An arginine on a β-strand stood out among the largely uncharged residues at this site on a Campylobacter flagellin hook IN motif-containing protein. The binder was a 116-residue nanobody, and both chains are numbered sequentially as shown. All structures and outcomes were computed predictions, untested by experiment.

Target: TRFETGATVTSSGTASMTIKNYNGIEDFKFQDVVISTSVGTGLGALAEEINKYADKTGVRASFNVKSQTIGTLKAGVTAENFAINGVIIGKVEYSQGDQNGSLVAAINSKKDTTGVEASLGDDGRLILTSRDGRGIKVTG

Starting nanobody: QVQLQESGGGLVQAGGSLRLSCVASGRISSMENAVWFRQAPGKERKFVAAIYGSLTLYAESVKGRFTISRDNAKNTVHLQMNSLKPEDTAVYYCHSEDSRRDEDYWGKGTQVTVSS

In silico complex, binder last:
């Protein structure tokens, strides 16, 4: 086995990756990356670190960090302390499947700060996408 | 005890496409982490693509032409190969590794031949 990849993404808040025997002689170990909801962390940061050395290693990475509801969004009202990645969105009244777009609009009004963009799936699920690969945490 | 089975190889003309599949059997409930390698005759085995959860990696030689994906419902990893070139001719191997158990599983390989 002359070429092999290894990556660990853990609940302990760090991820590391090594490309074993990348040049026939030695391993290439990437700098450890913090996994959190903060700017400059997460799988996006890991992909960026890997891509920084793509000319040397011949390996590129990408990410897809999303969260979604289990089923069609039921009508409701969010709490006043409803927040994404620590940023308060607040109280939002929304219809089933967010048909009037109120919940998506409210979440997206803060997307530049949270890094998280909301959309609706084909079946009316709420989908949250991390734009830069940082984590997604919903509270409230 | 885990067995990996590749399928989808064959003969195709340059510019064509193939979709490889790797199915895990046994006690593994999902193919969360998987790697594709390839080996041309007389050459060393080379990395092609990997999937680790939400992270995907590709060799530069296949960037933009190959896509790795996972179907958790079928415990299957796929490698979609587009715009195939004669230099893609090789036996393609699926590899699964569980570092927590120090285990290392390889499939038997599937031949891909790209004619000019």
């Amino acid at each position: 086995t002359r070429f092999e990849t290894g990556a660990t993404v853990t609940s302990s808040g760090t991820a590391s990756m090594t490309i074993k025997n990348y040049n026939g002689i030695e391993d290439f170990k990437f700098q450890d990356v913090v996994i959190s909801t903060s700017v400059g962390t997460g799988l996006g940061a890991l992909a960026e670190e890997i891509n920084k050395y793509a000319d040397k290693t011949g390996v590129r990475a990408s990410f897809n960090v999303k969260s979604q509801t289990i089923g069609t969004l039921k009508a409701g009202v969010t709490a006043e302390n409803f927040a994404i990645n620590g940023v308060i969105i607040g109280k939002v009244e929304y219809s089933q499947g967010d048909q009037n777009g109120s919940l998506v609009a409210a979440i997206n009004s803060k997307k530049d700060t949270t890094g998280v963009e909301a959309s609706l799936g084909d079946d009316g699920r709420l989908i949250l996408t991390s734009r830069d690969g940082r984590g997604i945490k919903v509270t409230g | 005890q885990v067995q990996l089975q590749e399928s989808g190889g064959g003969l195709v003309q340059a510019g064509g496409s193939l979709r490889l599949s790797c199915v895990a059997s046994g006690r593994i409930s999902s193919m969360e982490n998987a790697v594709w390698f390839r080996q041309a005759p007389g050459k060393e085995r080379k990395f092609v693509a990997a999937i680790y959860g939400s992270l995907t990696l590709y060799a530069e030689s296949v960037k933009g032409r190959f896509t790795i994906s996972r179907d958790n419902a079928k415990n299957t990893v796929h490698l979609q190969m587009n715009s195939l070139k004669p230099e893609d001719t090789a036996v393609y191997y699926c590899h699964s590794e569980d570092s927590r158990r120090d285990e290392d599983y390889w499939g038997k390989g599937t031949q891909v031949t790209v004619s000019s």

That arginine was target R60. CDR2 residues S54, T56 and Y58 and framework E60 made backbone hydrogen bonds with target N64, S62, R60 and G58, respectively, and E60 also formed a salt bridge with R60. Below, mutated positions belong to the binder and their contact partners to the target.

The first variant combined A50->P and L57->M in CDR2. A50 had no steady contact, while L57 rested on M17, V59 and A61. The result was a large predicted loss, with no reliable pose. Proline lacks an amide hydrogen and may have distorted the backbone, but its effect could not be separated from methionine's.

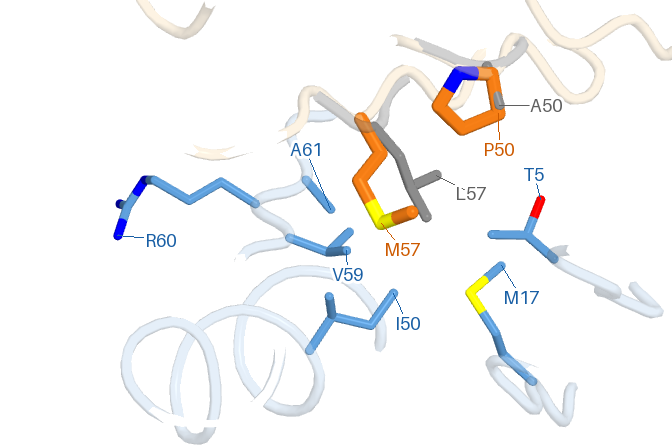
L57->M and A50->P are overlaid on the earlier pose near target M17, V59 and A61, with old side chains gray, new ones orange and target residues blue. These views use one predicted model apiece and draw its polar contacts as dashes; the text goes by what most predictions agree on, which may be fewer bonds.

Variant 2 paired E32->N in CDR1 with E97->R in CDR3. E32 had no steady contact, and E97 lay near the similarly charged E4. It was predicted to bind better and became the current lead. Neither new residue touched the target consistently. Relief of charge repulsion was a possible reason, although neither mutation was tested alone.

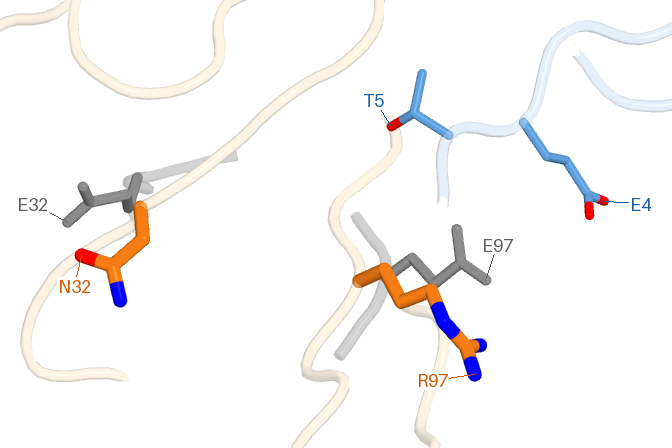
E97->R and E32->N are shown with target E4 and T5.

L57->F and Y58->W came next. L57 lay against M17, I50, V59 and A61, and Y58 bonded to the R60 backbone. The variant was inferior by the score. F57 added T5 to leucine's contacts, while W58 kept the bond and leaned on R60, A61 and S62. However, binder S54 lost touch with V65, and binder L55 traded A47 for F63, suggesting that the larger rings displaced the loop.

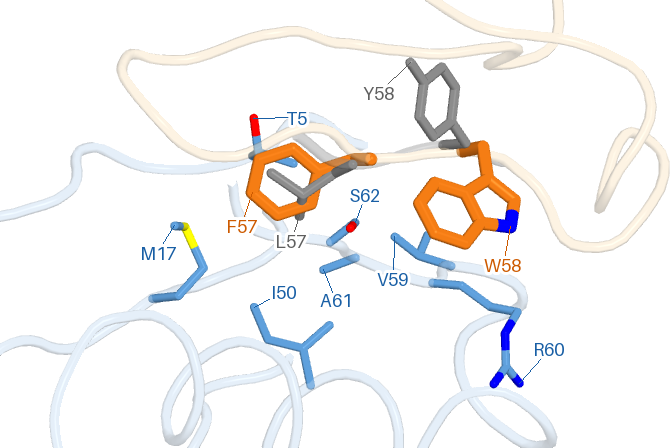
L57->F and Y58->W are shown with target M17, I50 and V59 through S62.

Variant 4 carried S54->D and Y58->H. S54 hydrogen-bonded to N64 and touched V65, while Y58 paired with the R60 backbone. A predicted gain made this the current lead. Both backbone pairings survived, although serine's additional bond to N64 disappeared. D54 nestled against N64 and V65, and H58 against R60, so a closer fit at either position may have helped.

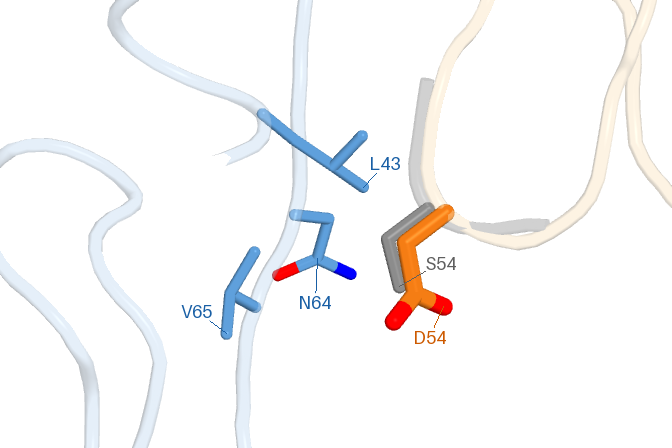
S54->D is shown with target L43, N64 and V65.

In variant 5, A50->P accompanied L57->Y. A50 had no regular partner, whereas L57 contacted T5, M17, I50, V59 and A61. The variant was predicted to bind far worse and could not be placed with confidence. Proline may have strained the backbone, or tyrosine may have been too large and polar for this greasy patch.

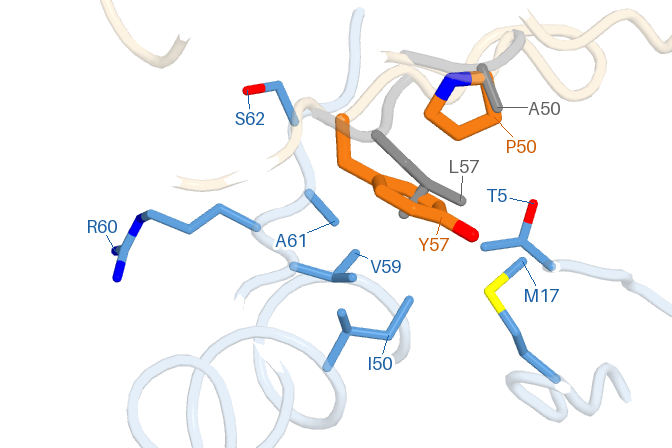
L57->Y and A50->P are overlaid on the earlier pose near target M17, I50 and V59.

Variant 6 introduced Y52->Q and L55->Y in CDR2. Y52 hydrogen-bonded to T5 and touched A7 and M17, and L55 sat against the helix residues L46 and A47. A large predicted loss followed, and the binding position became uncertain. Losing the ring at 52 or crowding the helix at 55 could each have accounted for it.

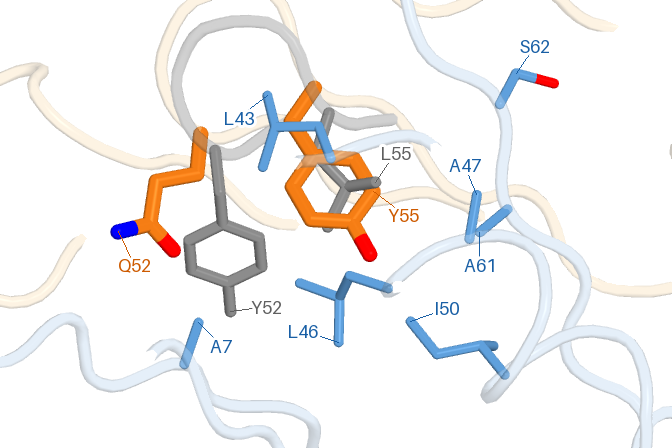
L55->Y and Y52->Q are overlaid on the earlier pose near target A7, L46 and A47.

V35->M was then combined with L57->F. V35, in CDR1, made no steady contact, while L57 occupied the patch around M17, I50 and V59. This variant was far inferior by the score and lacked a dependable pose. Phenylalanine had allowed a pose in variant 3, so methionine may have added to the disruption, though the backgrounds differed.

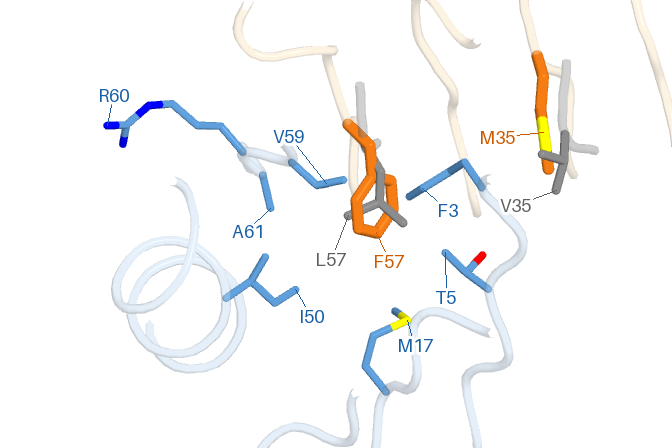
L57->F and V35->M are shown with target F3, M17, I50 and V59.

Variant 8 joined A50->L to L55->Y, replacing an alanine without a steady partner and the leucine on L46 and A47. Predicted binding was much worse, with no trustworthy placement. Both mutations added bulk, which the loop or the facing helix may have been unable to accommodate.

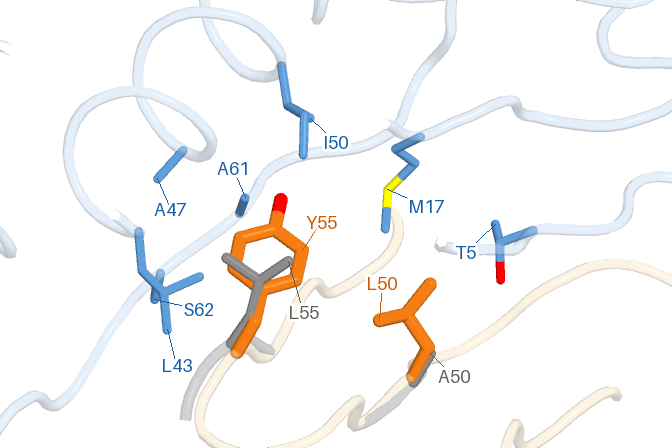
L55->Y and A50->L are overlaid on the earlier pose near target M17, L43 and A47.

Variant 9 made V35->S and H58->E. V35 had no lasting contact, while H58 bonded to the backbone of R60 and rested against that residue. The variant was superior by the score and became the current lead. S35 had no steady partner, E58 kept only the backbone bond, and binder T56 gained a hydrogen bond to S62. That bond may have contributed, as may a negative charge near R60, although E58 formed no salt bridge in the model.

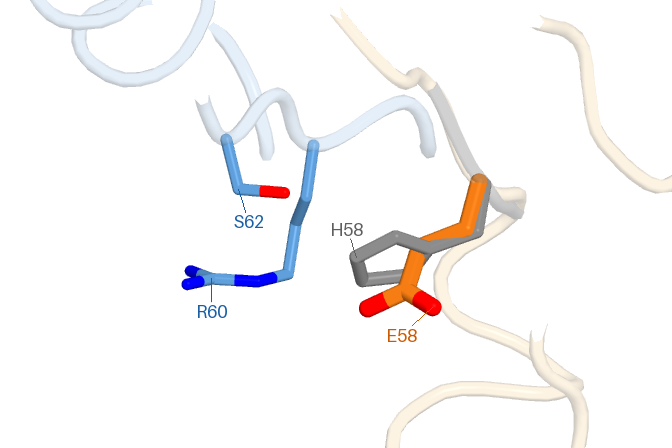
H58->E is shown with target R60 and S62.

Y52->I and L55->R followed. Y52 touched and hydrogen-bonded to T5, and L55 still met L46 and A47. The pair brought a large predicted loss and left the pose unresolved. Arginine plausibly suited the nonpolar helix surface poorly, and isoleucine removed the aromatic ring at 52.

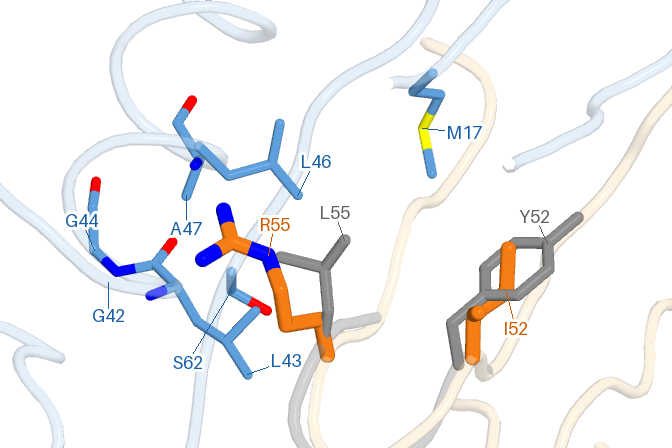
L55->R and Y52->I are overlaid on the earlier pose near target M17, L46 and A47.

Variant 11 combined Y52->F with the reversion R97->E. Y52 bonded to T5, while R97 had no steady contact. Predicted binding was essentially unchanged, and the current lead was retained. F52 lay against F3 and M17, and E97 only grazed F3 and E4. New ring packing may have offset the lost hydrogen bond. The result also cautioned against crediting the gain in variant 2 to charge at 97 alone.

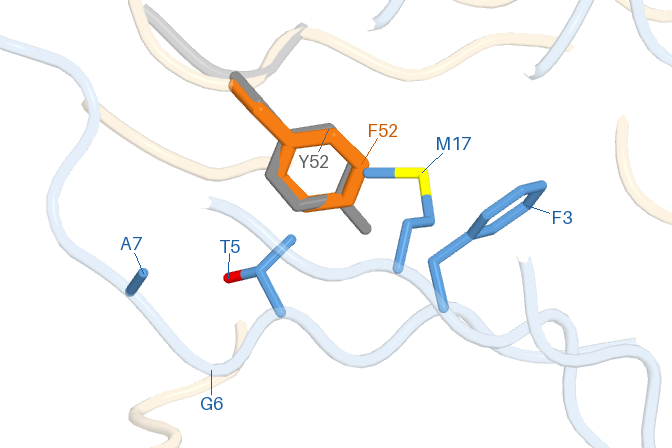
Y52->F is shown with target F3, T5 and M17.

In variant 12, L57->Q and E58->D altered the leucine on M17, I50, V59 and A61 and the glutamate paired with R60. It was predicted to bind much worse, and no convincing pose emerged. A polar amide in the hydrophobic patch was a likely cause, although the shorter aspartate could also have mattered.

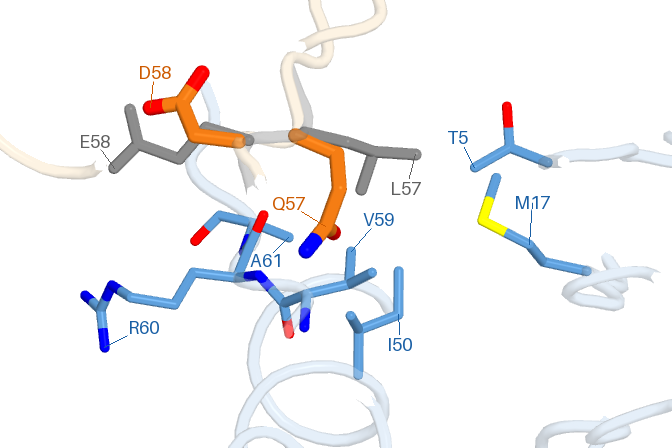
L57->Q and E58->D are overlaid on the earlier pose near target M17, I50, V59 and R60.

Variant 13 carried D54->M and L55->W. D54 bonded to N64 and touched N64 and V65, while L55 contacted L46 and A47. It proved far inferior by the score, with an uncertain binding position. Two large hydrophobic side chains may have overfilled the space between the helix and N64.

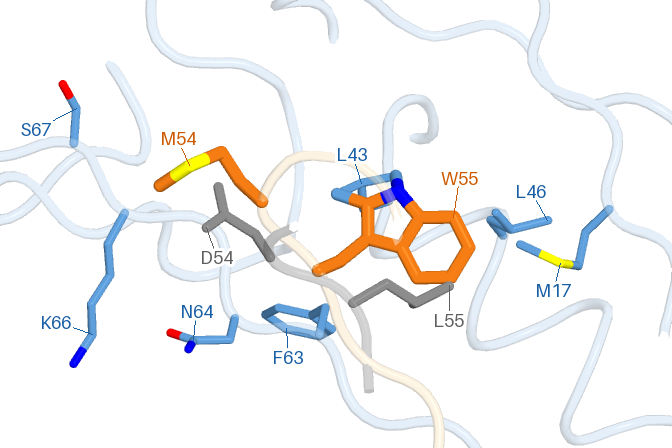
L55->W and D54->M are shown with target L43, L46, F63 and N64.

D54->L was then paired with L57->Y, changing the residues that met N64 and V65 and the patch around M17. The predicted loss was large, and the complex could not be modelled reliably. Tyrosine may again have fitted poorly, while leucine removed a small polar residue of the kind that often stabilizes turns.

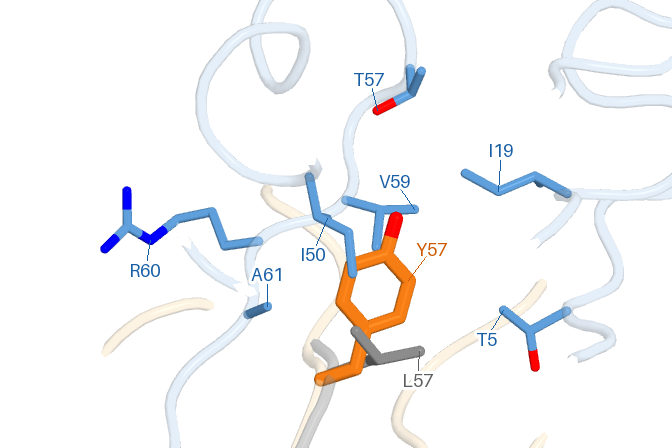
L57->Y is overlaid on the earlier pose near target I50, V59 and A61.

Variant 15 introduced Y52->G and T56->A. Y52 bonded to T5, and T56 made both a backbone bond and a second hydrogen bond with S62. The variant was predicted to bind worse. G52 had no steady contact, and A56 retained only the backbone bond. The preserved pairing probably held the pose despite the missing side-chain interactions.

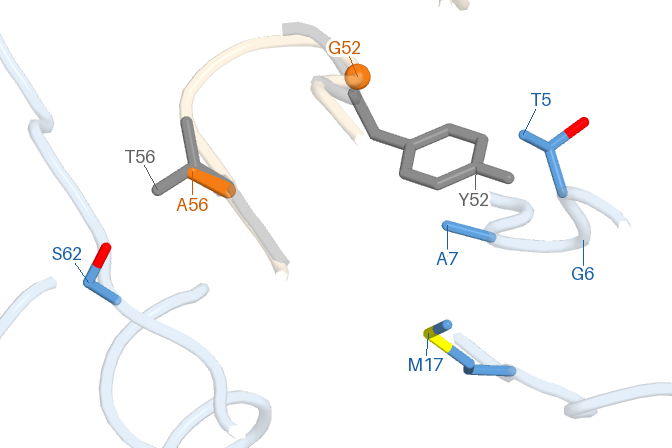
T56->A and Y52->G are shown with target T5, M17 and S62.

Variant 16 made Y52->N and D54->N, replacing the tyrosine bonded to T5 and the aspartate against N64 and V65. It gave a large predicted loss. N52 merely brushed T5 and A7, while N54 kept its N64 contacts but lost V65. These modest changes did not fully explain a loss greater than in variant 15.

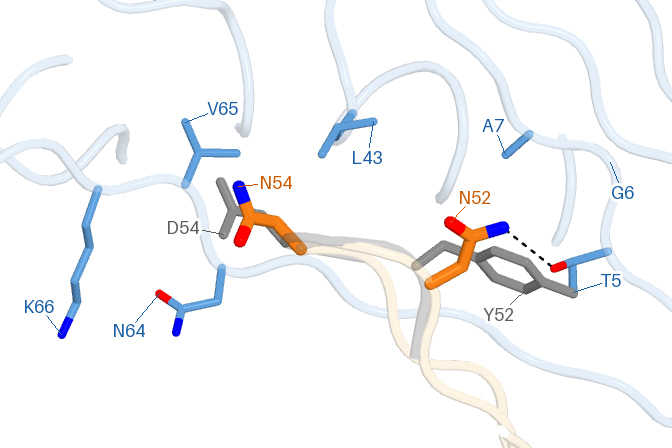
D54->N and Y52->N are shown with target T5, A7, N64 and V65.

The best design overall was variant 9, carrying E32->N, V35->S, S54->D, Y58->E and E97->R. It had a confidently modelled interface and was predicted to bind far better than the starting nanobody.

Final nanobody: QVQLQESGGGLVQAGGSLRLSCVASGRISSMNNASWFRQAPGKERKFVAAIYGDLTLEAESVKGRFTISRDNAKNTVHLQMNSLKPEDTAVYYCHSRDSRRDEDYWGKGTQVTVSS

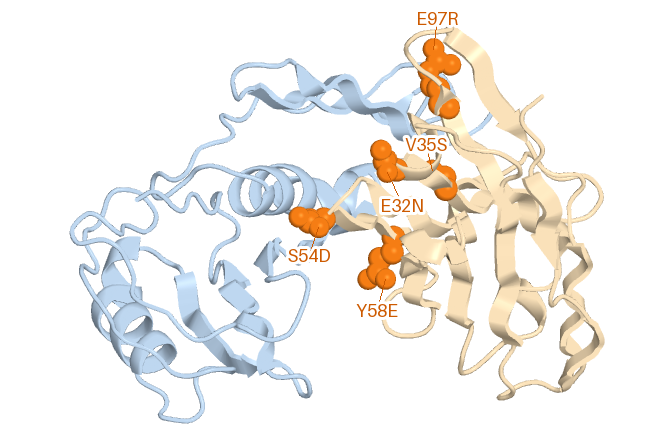
The final complex is shown with the target pale blue, the binder pale orange and side chains that differ from the start as orange spheres.

Overall, the predictions favored backbone pairing of binder positions 54, 56, 58 and 60 with target N64, S62, R60 and G58. The preferred side chains were aspartate at 54, threonine at 56 for its extra bond to S62, and glutamate at 58 beside R60. Leucines at 55 and 57 covered the nonpolar surfaces at L46 and A47 and at M17, I50, V59 and A61. Position 52 favored an aromatic ring, either tyrosine or phenylalanine, and framework F37 and F47 added contacts with target F3.

The predictions argued against proline or leucine at 50, losing the ring at 52, hydrophobic residues at 54, and bulky or polar replacements for either interface leucine. Because every variant carried two mutations, these preferences remained inferences from pairs.